The target is acylphosphatase, with this sequence: MDRAVRIIIHGRVQGVGFRYHARLKGRELKLRGYVRNLPDGSVEVVVRGPQIRIDAFLVFCRRGSPVARVERVEVRELRPGEADGLQGFEIRH

The starting binder is a nanobody, numbered sequentially along its chain: QVQLVETGGGLVQPGGSLRLSCTASGFTLNILAMTWYRQAPGKQRELVAVILIGIGTTNYTDSVRGRFTISRDNTKNMVYLQMNSLKPEDTAVYYCNVDIGFSWGQGTQVTVSS

The predicted pose of the binder on its target:
Amino acid sequence: MDRAVRIIIHGRVQGVGFRYHARLKGRELKLRGYVRNLPDGSVEVVVRGPQIRIDAFLVFCRRGSPVARVERVEVRELRPGEADGLQGFEIRH
Amino acid sequence: QVQLVETGGGLVQPGGSLRLSCTASGFTLNILAMTWYRQAPGKQRELVAVILIGIGTTNYTDSVRGRFTISRDNTKNMVYLQMNSLKPEDTAVYYCNVDIGFSWGQGTQVTVSS
Repeated sequence: MDRAVRIIIHGRVQGVGFRYHARLKGRELKLRGYVRNLPDGSVEVVVRGPQIRIDAFLVFCRRGSPVARVERVEVRELRPGEADGLQGFEIRH
Repeated sequence: QVQLVETGGGLVQPGGSLRLSCTASGFTLNILAMTWYRQAPGKQRELVAVILIGIGTTNYTDSVRGRFTISRDNTKNMVYLQMNSLKPEDTAVYYCNVDIGFSWGQGTQVTVSS
């Protein structure tokens, strides 16, 4: 059964290739969703898929891209409907 | 830079047990999460188990749930996969991984056969 979560990644995570690597990881795991920069300097990810694949994606989130410095990762389970219409895994602007 | 080395594989009879180890080296003070994968001959690499230490969550693929346990020894910077009640279909090379950008290591061979 698919789950959907919203992930907020805090730290030195913008301008460091984070979104590029997140897209690669999300597609490798066959997850649906998106990644985007937020105005406060954090990165938002919304993902949908089997829980074990979301958990594997969270492994990436806690490390980040090679030069990123991840300080905190917040995860919230989404309500039904909040992740509808997602196709593939893309960077949003 | 994290380098991961998998050990503990071997040949075991059905019903047996093995404990795999994943050792991190280099700059490793912040290993908070890790994934075990496996790849059987002729098959795609598949997820086996995940540990998210900061959240305190472990998860397993359905075929190993109740038989495999992922754990971490904080004092040794090691993560383990305890595999009990092994079956021939568990035969594979097992890999540990901490991110998508890290190259796959050699892995450790597990063979379950009479």

Every structure and every effect on binding described here comes from computation, not from an experiment.

## Round 1: Ile55Thr

The binder's Ile55, in CDR2, rests against the target's Arg62. Does Ile55Thr damage the interface?

No, predicted binding holds, and the starting design remains the incumbent, the best so far. The threonine finds no lasting partner, which suggests the old contact contributes little.

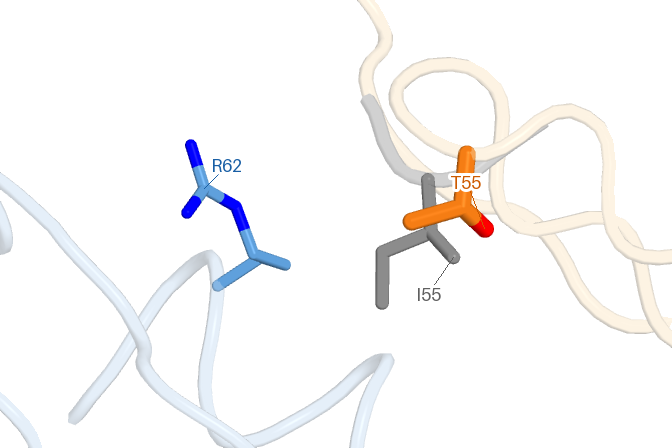
Ile55Thr beside target Arg62, with the old side chain in gray, the new one in orange and the target in blue. Throughout, dashed lines are the polar contacts of just the one model drawn; the text counts only contacts that most of the models share.

## Round 2: Leu52Ile/Val98Tyr/Ile100Val

Binder Leu52 touches target Asp55, Leu58 and Val59. In CDR3, Val98 grazes target Val59 and Arg63, while Ile100 meets Lys25, Glu28 and Phe60. What is Leu52Ile/Val98Tyr/Ile100Val likely to do to binding?

Little is predicted to change, so the incumbent stays. Ile52 keeps the same partners, Tyr98 lies against Arg63, and Val100 touches target His21, Phe60, Ser65 and Pro66, with a backbone hydrogen bond to Arg63. Binder Asp99 trades Arg63 for a salt bridge to Lys25. These rearrangements may cancel out.

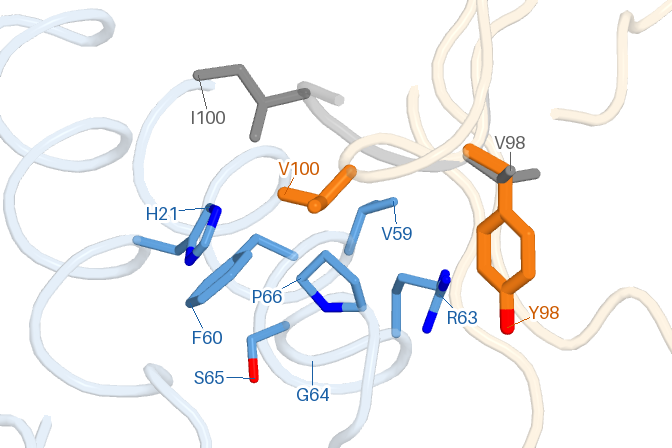
Ile100Val and Val98Tyr near target His21, Phe60, Arg63 and Pro66, with the old binder laid onto the new pose.

## Round 3: Thr57Lys

Thr57, in CDR2, only brushes the target's Asp55. Does Thr57Lys help or harm binding?

It helps, according to the prediction, and Lys57 is carried forward. The lysine lies against Asp55 and forms a salt bridge. Its length and positive charge probably let it engage a carboxylate that the short, neutral threonine hardly reaches.

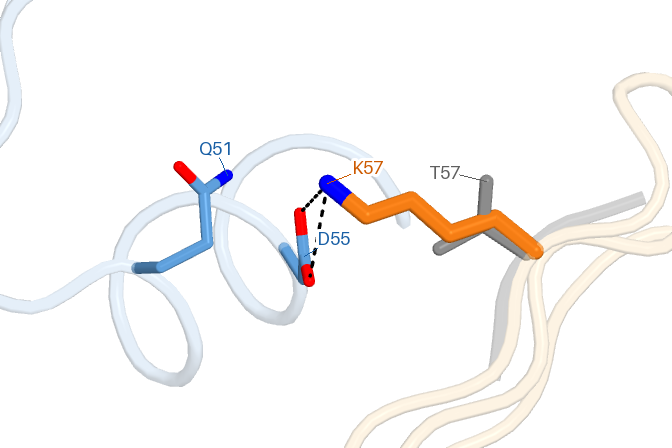
Thr57Lys with target Gln51 and Asp55.

## Round 4: Ile100Ala

In this incumbent, Ile100 contacts the target's Lys25 and Phe60. Would an Ile100Ala variant be preferred for engaging the target?

No, neither is predicted to bind better, and the isoleucine stays. Ala100 touches target Arg63 instead, and binder Ala33 picks up Arg62. A large hydrophobic side chain seems dispensable at position 100.

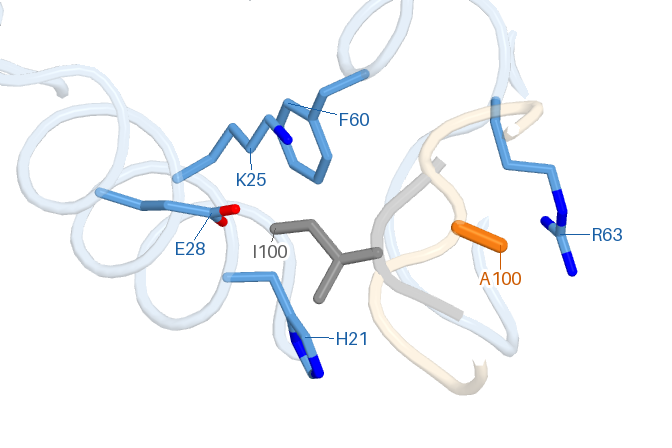
Ile100Ala among target Lys25, Glu28, Phe60 and Arg63.

## Round 5: Ala33Phe/Ile100Val

Ala33, in CDR1, sits against target Val59, and Ile100 still meets Lys25 and Phe60. Would Ala33Phe/Ile100Val outcompete the incumbent?

No, it is predicted to lose. Phe33 touches target Val59 and Arg62, Val100 moves to Arg63, and framework Leu47 gains target Leu29. Since smaller residues at 100 are tolerated in earlier rounds, the bulky ring at 33 is the likelier culprit, though it is not tested alone.

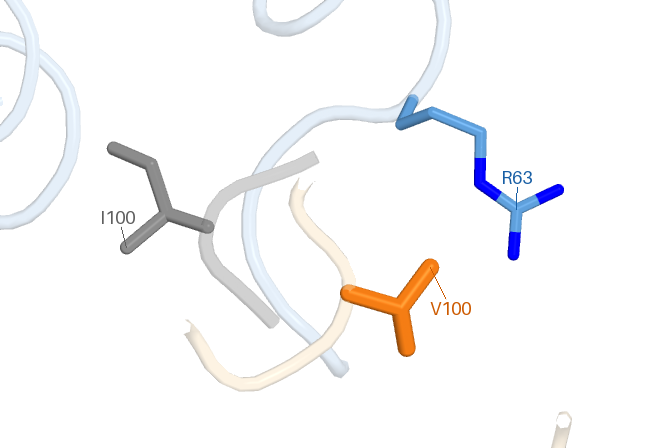
Ile100Val beside target Arg63, with the old binder laid onto the new pose.

## Round 6: Ile55Arg/Gly56Asn

In the current incumbent, neither Ile55 nor Gly56 of CDR2 stays in contact with the target. Does Ile55Arg/Gly56Asn damage the interface?

No, predicted binding improves, and both substitutions are kept. Arg55 reaches Val75 on a target strand, while Asn56 has no regular partner. The long arginine may extend the contact surface, but the asparagine could also influence the loop's shape, so the credit belongs to the pair.

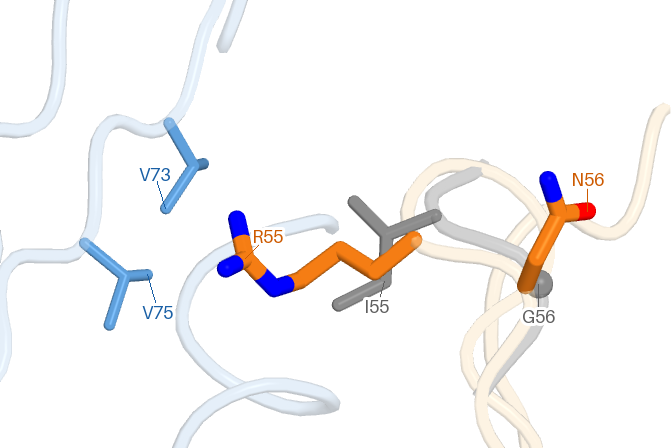
Ile55Arg/Gly56Asn with target Val73 and Val75.

## Round 7: Ala33Gly/Gly54Glu/Asp99Phe

Binder Ala33 touches target Val59, and Gly54 in CDR2 has no stable partner. Asp99 in CDR3 meets target Phe60 and forms a salt bridge with Lys25. What is Ala33Gly/Gly54Glu/Asp99Phe likely to do to binding?

It is predicted to enhance it, and all three join the incumbent. Glu54 forms a salt bridge with target Arg62, and Phe99 gives up Lys25 but lies against Phe60. Gly33 only skims Val59, while binder Thr35 gains target Ala56 and Val59. Charge pairing, aromatic packing and a closer fit to the helix could each contribute.

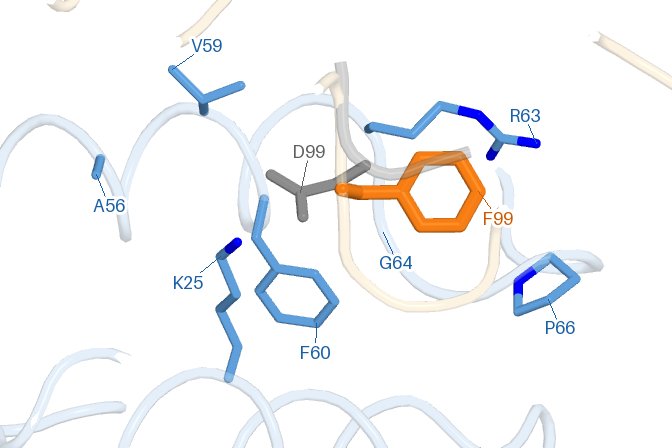
Asp99Phe among target Lys25, Val59, Phe60 and Arg63.

## Round 8: Asn59His/Asn97Gln

Asn59, in CDR2, touches target Ile52 and hydrogen-bonds to Asp55. Asn97, in CDR3, just grazes target Lys25. Does Asn59His/Asn97Gln help or harm?

It harms predicted binding and is dropped. Gln97 gains a hydrogen bond to Lys25, but His59, now against target Gln51 and Ile52, loses the one to Asp55. Binder Thr35 also loses Ala56 and Val59. The new bond apparently cannot repay these losses along the helix.

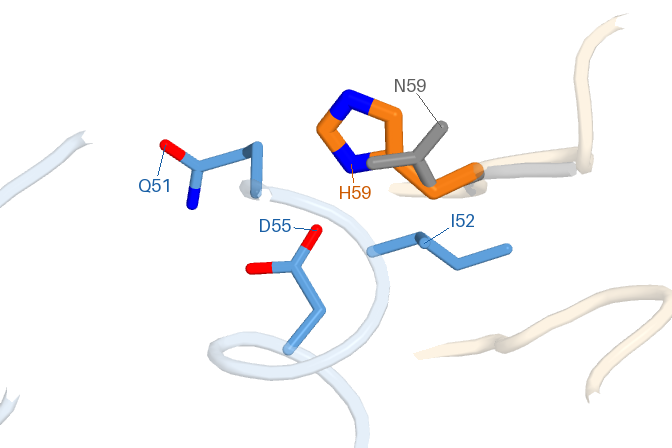
Asn59His with target Gln51, Ile52 and Asp55.

## Round 9: Leu32Tyr/Gly33Ile/Val50Asn

In CDR1, Leu32 leans on target Arg62 and Gly33 skims Val59. Val50, in CDR2, covers target Asp55 and Ala56. Would Leu32Tyr/Gly33Ile/Val50Asn outcompete the incumbent?

No, it is expected to lose by a wide margin. The variant cannot be placed reliably on the target, so no contacts explain the result. Crowding in CDR1 or a polar amide replacing a hydrophobic valine are both plausible causes.

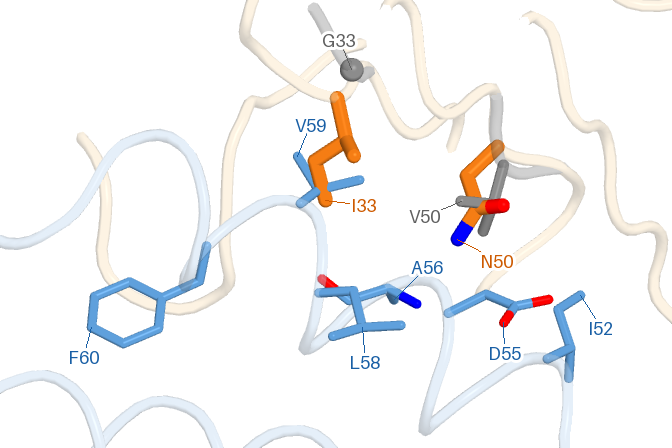
Val50Asn and Gly33Ile near target Asp55, Ala56 and Val59, with the variant laid onto the earlier design's pose.

## Round 10: Ile100Phe

By now, the binder's Ile100 has no consistent contact with the target. Would Ile100Phe outcompete the incumbent?

Plausibly not: the two are predicted to be evenly matched, so the incumbent stands. The ring does reach target Arg63, but as with alanine, touching it from this position seems to add little.

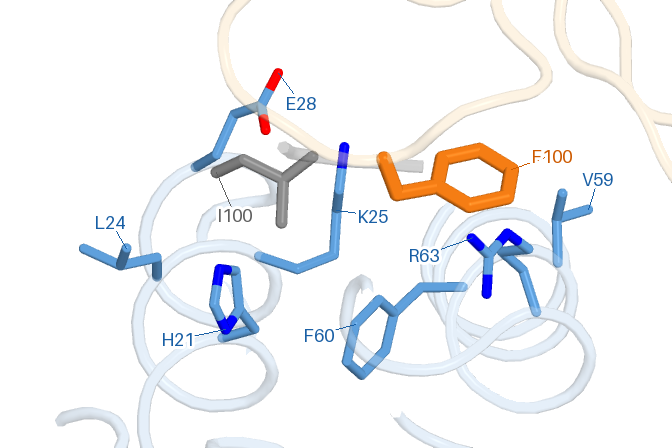
Ile100Phe among target Lys25, Glu28, Phe60 and Arg63.

## Round 11: Leu52Trp/Asn59Arg/Phe102Leu

Binder Leu52 nestles among target Asp55, Leu58 and Val59, Asn59 holds target Ile52 and Asp55, and Phe102 in CDR3 has no lasting contact. Does Leu52Trp/Asn59Arg/Phe102Leu damage the interface?

Yes, predicted binding suffers badly. Trp52 swaps Asp55 for target Arg62, Arg59 forms a salt bridge to Asp55, and Leu102 stays unengaged. Despite some new contacts elsewhere, binder Thr35, Arg55 and Lys57 lose packing against Val59, Val75 and Asp55, respectively. The larger side chains may push their neighbors out of position.

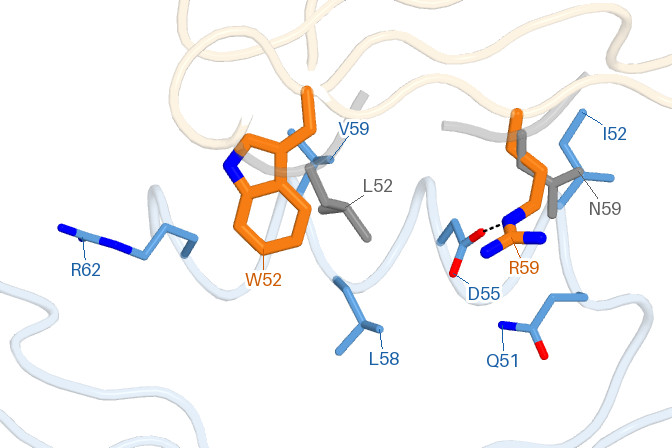
Leu52Trp and Asn59Arg along target Ile52, Asp55, Leu58, Val59 and Arg62.

## Round 12: Val50Tyr/Val98Phe

Binder Val50 sits over target Asp55 and Ala56, and Val98 rests on target Arg63. What is Val50Tyr/Val98Phe likely to do to binding?

It is predicted to diminish it sharply, and the incumbent stays. No dependable pose emerges to show why. An aromatic residue at 98 is tolerated in round 2, so suspicion falls on Tyr50, which may be too large to fit against the helix.

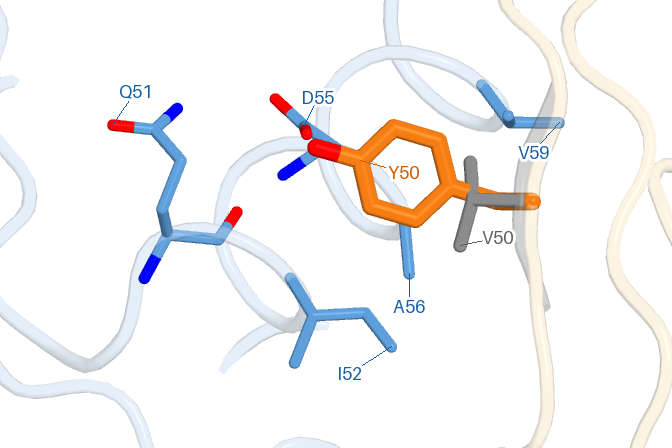
Val50Tyr near target Ile52, Asp55 and Ala56, with the variant laid onto the earlier design's pose.

## Round 13: Leu52Asn/Arg55Leu/Ile100Asp

Binder Leu52 contacts target Asp55, Leu58 and Val59, binder Arg55 reaches Val75, and Ile100 has no regular partner. Does Leu52Asn/Arg55Leu/Ile100Asp help or harm?

It greatly harms predicted binding. Asn52 merely brushes Val59, neither Leu55 nor Asp100 engages the target, and binder Lys57 loses its salt bridge. Replacing the hydrophobic leucine at 52 may loosen CDR2, although the other substitutions could share the blame.

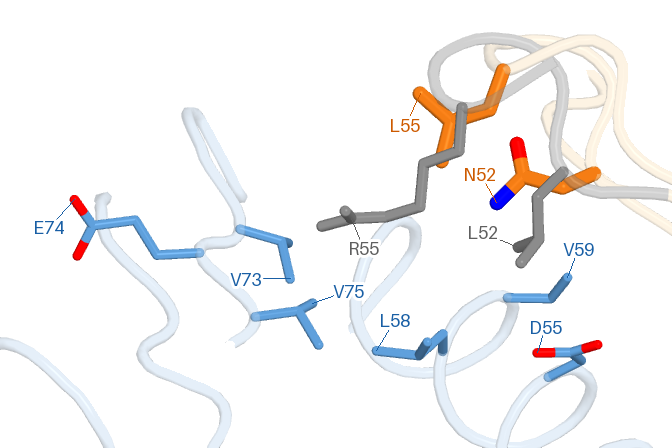
Leu52Asn and Arg55Leu with target Asp55, Leu58, Val59 and Val75.

## Round 14: Glu54Trp

The binder's Glu54 forms a salt bridge with target Arg62. Would Glu54Trp be preferred over the incumbent?

No, computed binding is about equal, and the glutamate remains. Trp54 spreads over target Leu58, Arg62 and Val73, so broader packing probably makes up for the missing charge pair.

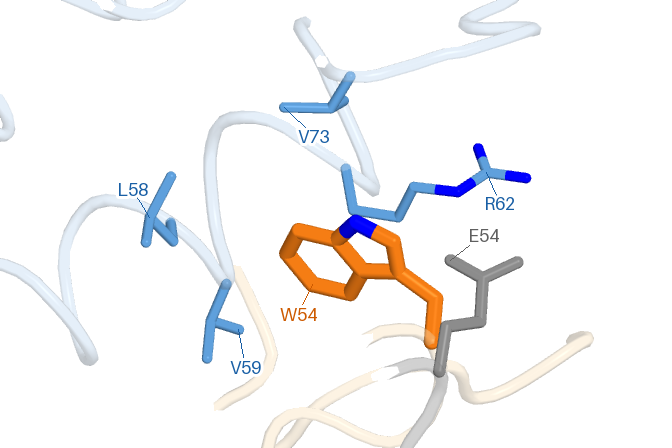
Glu54Trp with target Leu58, Arg62 and Val73.

## Round 15: Thr35Ile/Val50Ala/Leu52Tyr

Thr35, in CDR1, touches target Ala56 and Val59. On the same helix, binder Val50 covers Asp55 and Ala56, and Leu52 covers Asp55, Leu58 and Val59. Would Thr35Ile/Val50Ala/Leu52Tyr outcompete the incumbent?

No, it is predicted to fall far behind. There is no trustworthy pose to inspect, but enlarging two of these side chains while shrinking the third may spoil a closely matched surface.

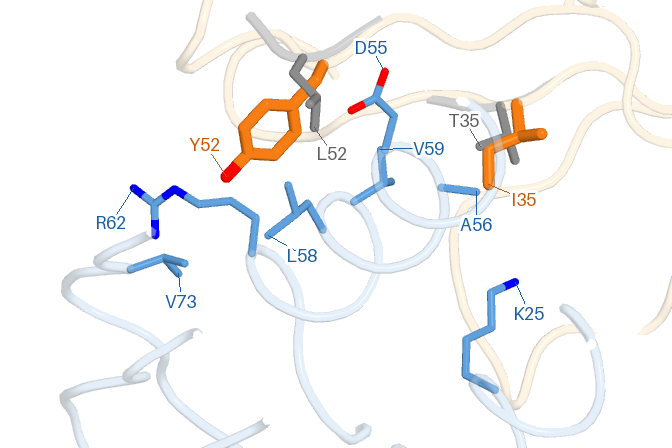
Leu52Tyr and Thr35Ile near target Asp55, Ala56, Leu58 and Val59, with the variant laid onto the earlier design's pose.

## Round 16: Lys57Gly

The binder's Lys57 lies against target Asp55 in a salt bridge. Does Lys57Gly damage the interface?

Yes, predicted binding drops steeply, and the lysine stays. Gly57 has no steady partner, and binder Arg55 also lets go of target Val75. Together with round 3, this points to the salt bridge as an anchor, though glycine's flexibility may add to the cost.

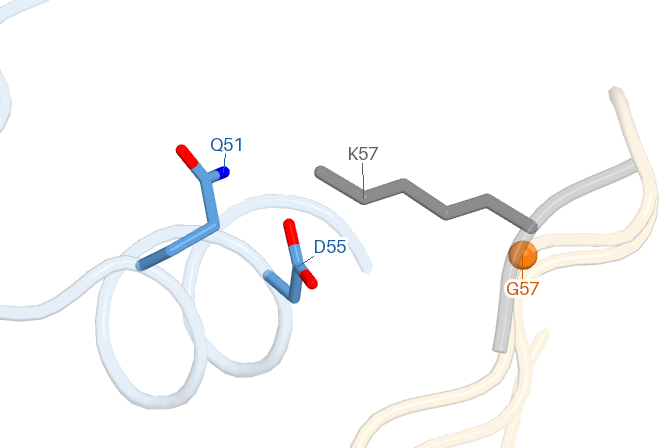
Lys57Gly with target Gln51 and Asp55.

## What this target wants

The best design is the incumbent from round 7, which carries Ala33Gly/Gly54Glu/Ile55Arg/Gly56Asn/Thr57Lys/Asp99Phe. Its interface is modelled with confidence, and it is predicted to bind far better than the start.

Its sequence is: QVQLVETGGGLVQPGGSLRLSCTASGFTLNILGMTWYRQAPGKQRELVAVILIERNKTNYTDSVRGRFTISRDNTKNMVYLQMNSLKPEDTAVYYCNVFIGFSWGQGTQVTVSS

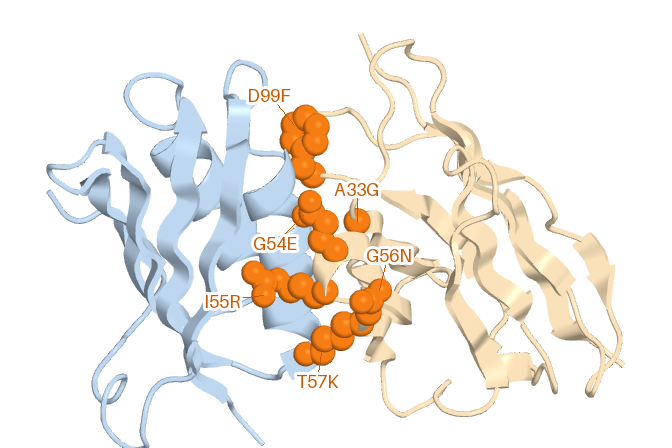
The final complex, with the target in pale blue, the binder in pale orange and side chains that differ from the start as orange spheres.

The predictions favor a binder that fits closely along the target helix from Ile52 to Arg63. Binder Thr35, Leu47, Val50 and Leu52 supply modestly sized, mostly hydrophobic side chains there, with Leu32, Val98 and Phe99 covering the far end. Framework Tyr37 adds a hydrogen bond to target Lys25.

The clearest preference is for a long, positive side chain at binder position 57 facing target Asp55, which also takes a hydrogen bond from binder Asn59. Binder position 54 can meet target Arg62 with either an acid or a broad aromatic ring. The binder's Gly33, Arg55, Asn56 and Phe99 are supported only in combination, while position 100 accepts small and large nonpolar residues alike.

The predictions argue against removing Lys57. They also disfavor variants with bulk at binder position 33, aromatic or polar residues at 50 and 52, or larger replacements for Asn59, although each of those warnings comes from several substitutions made together.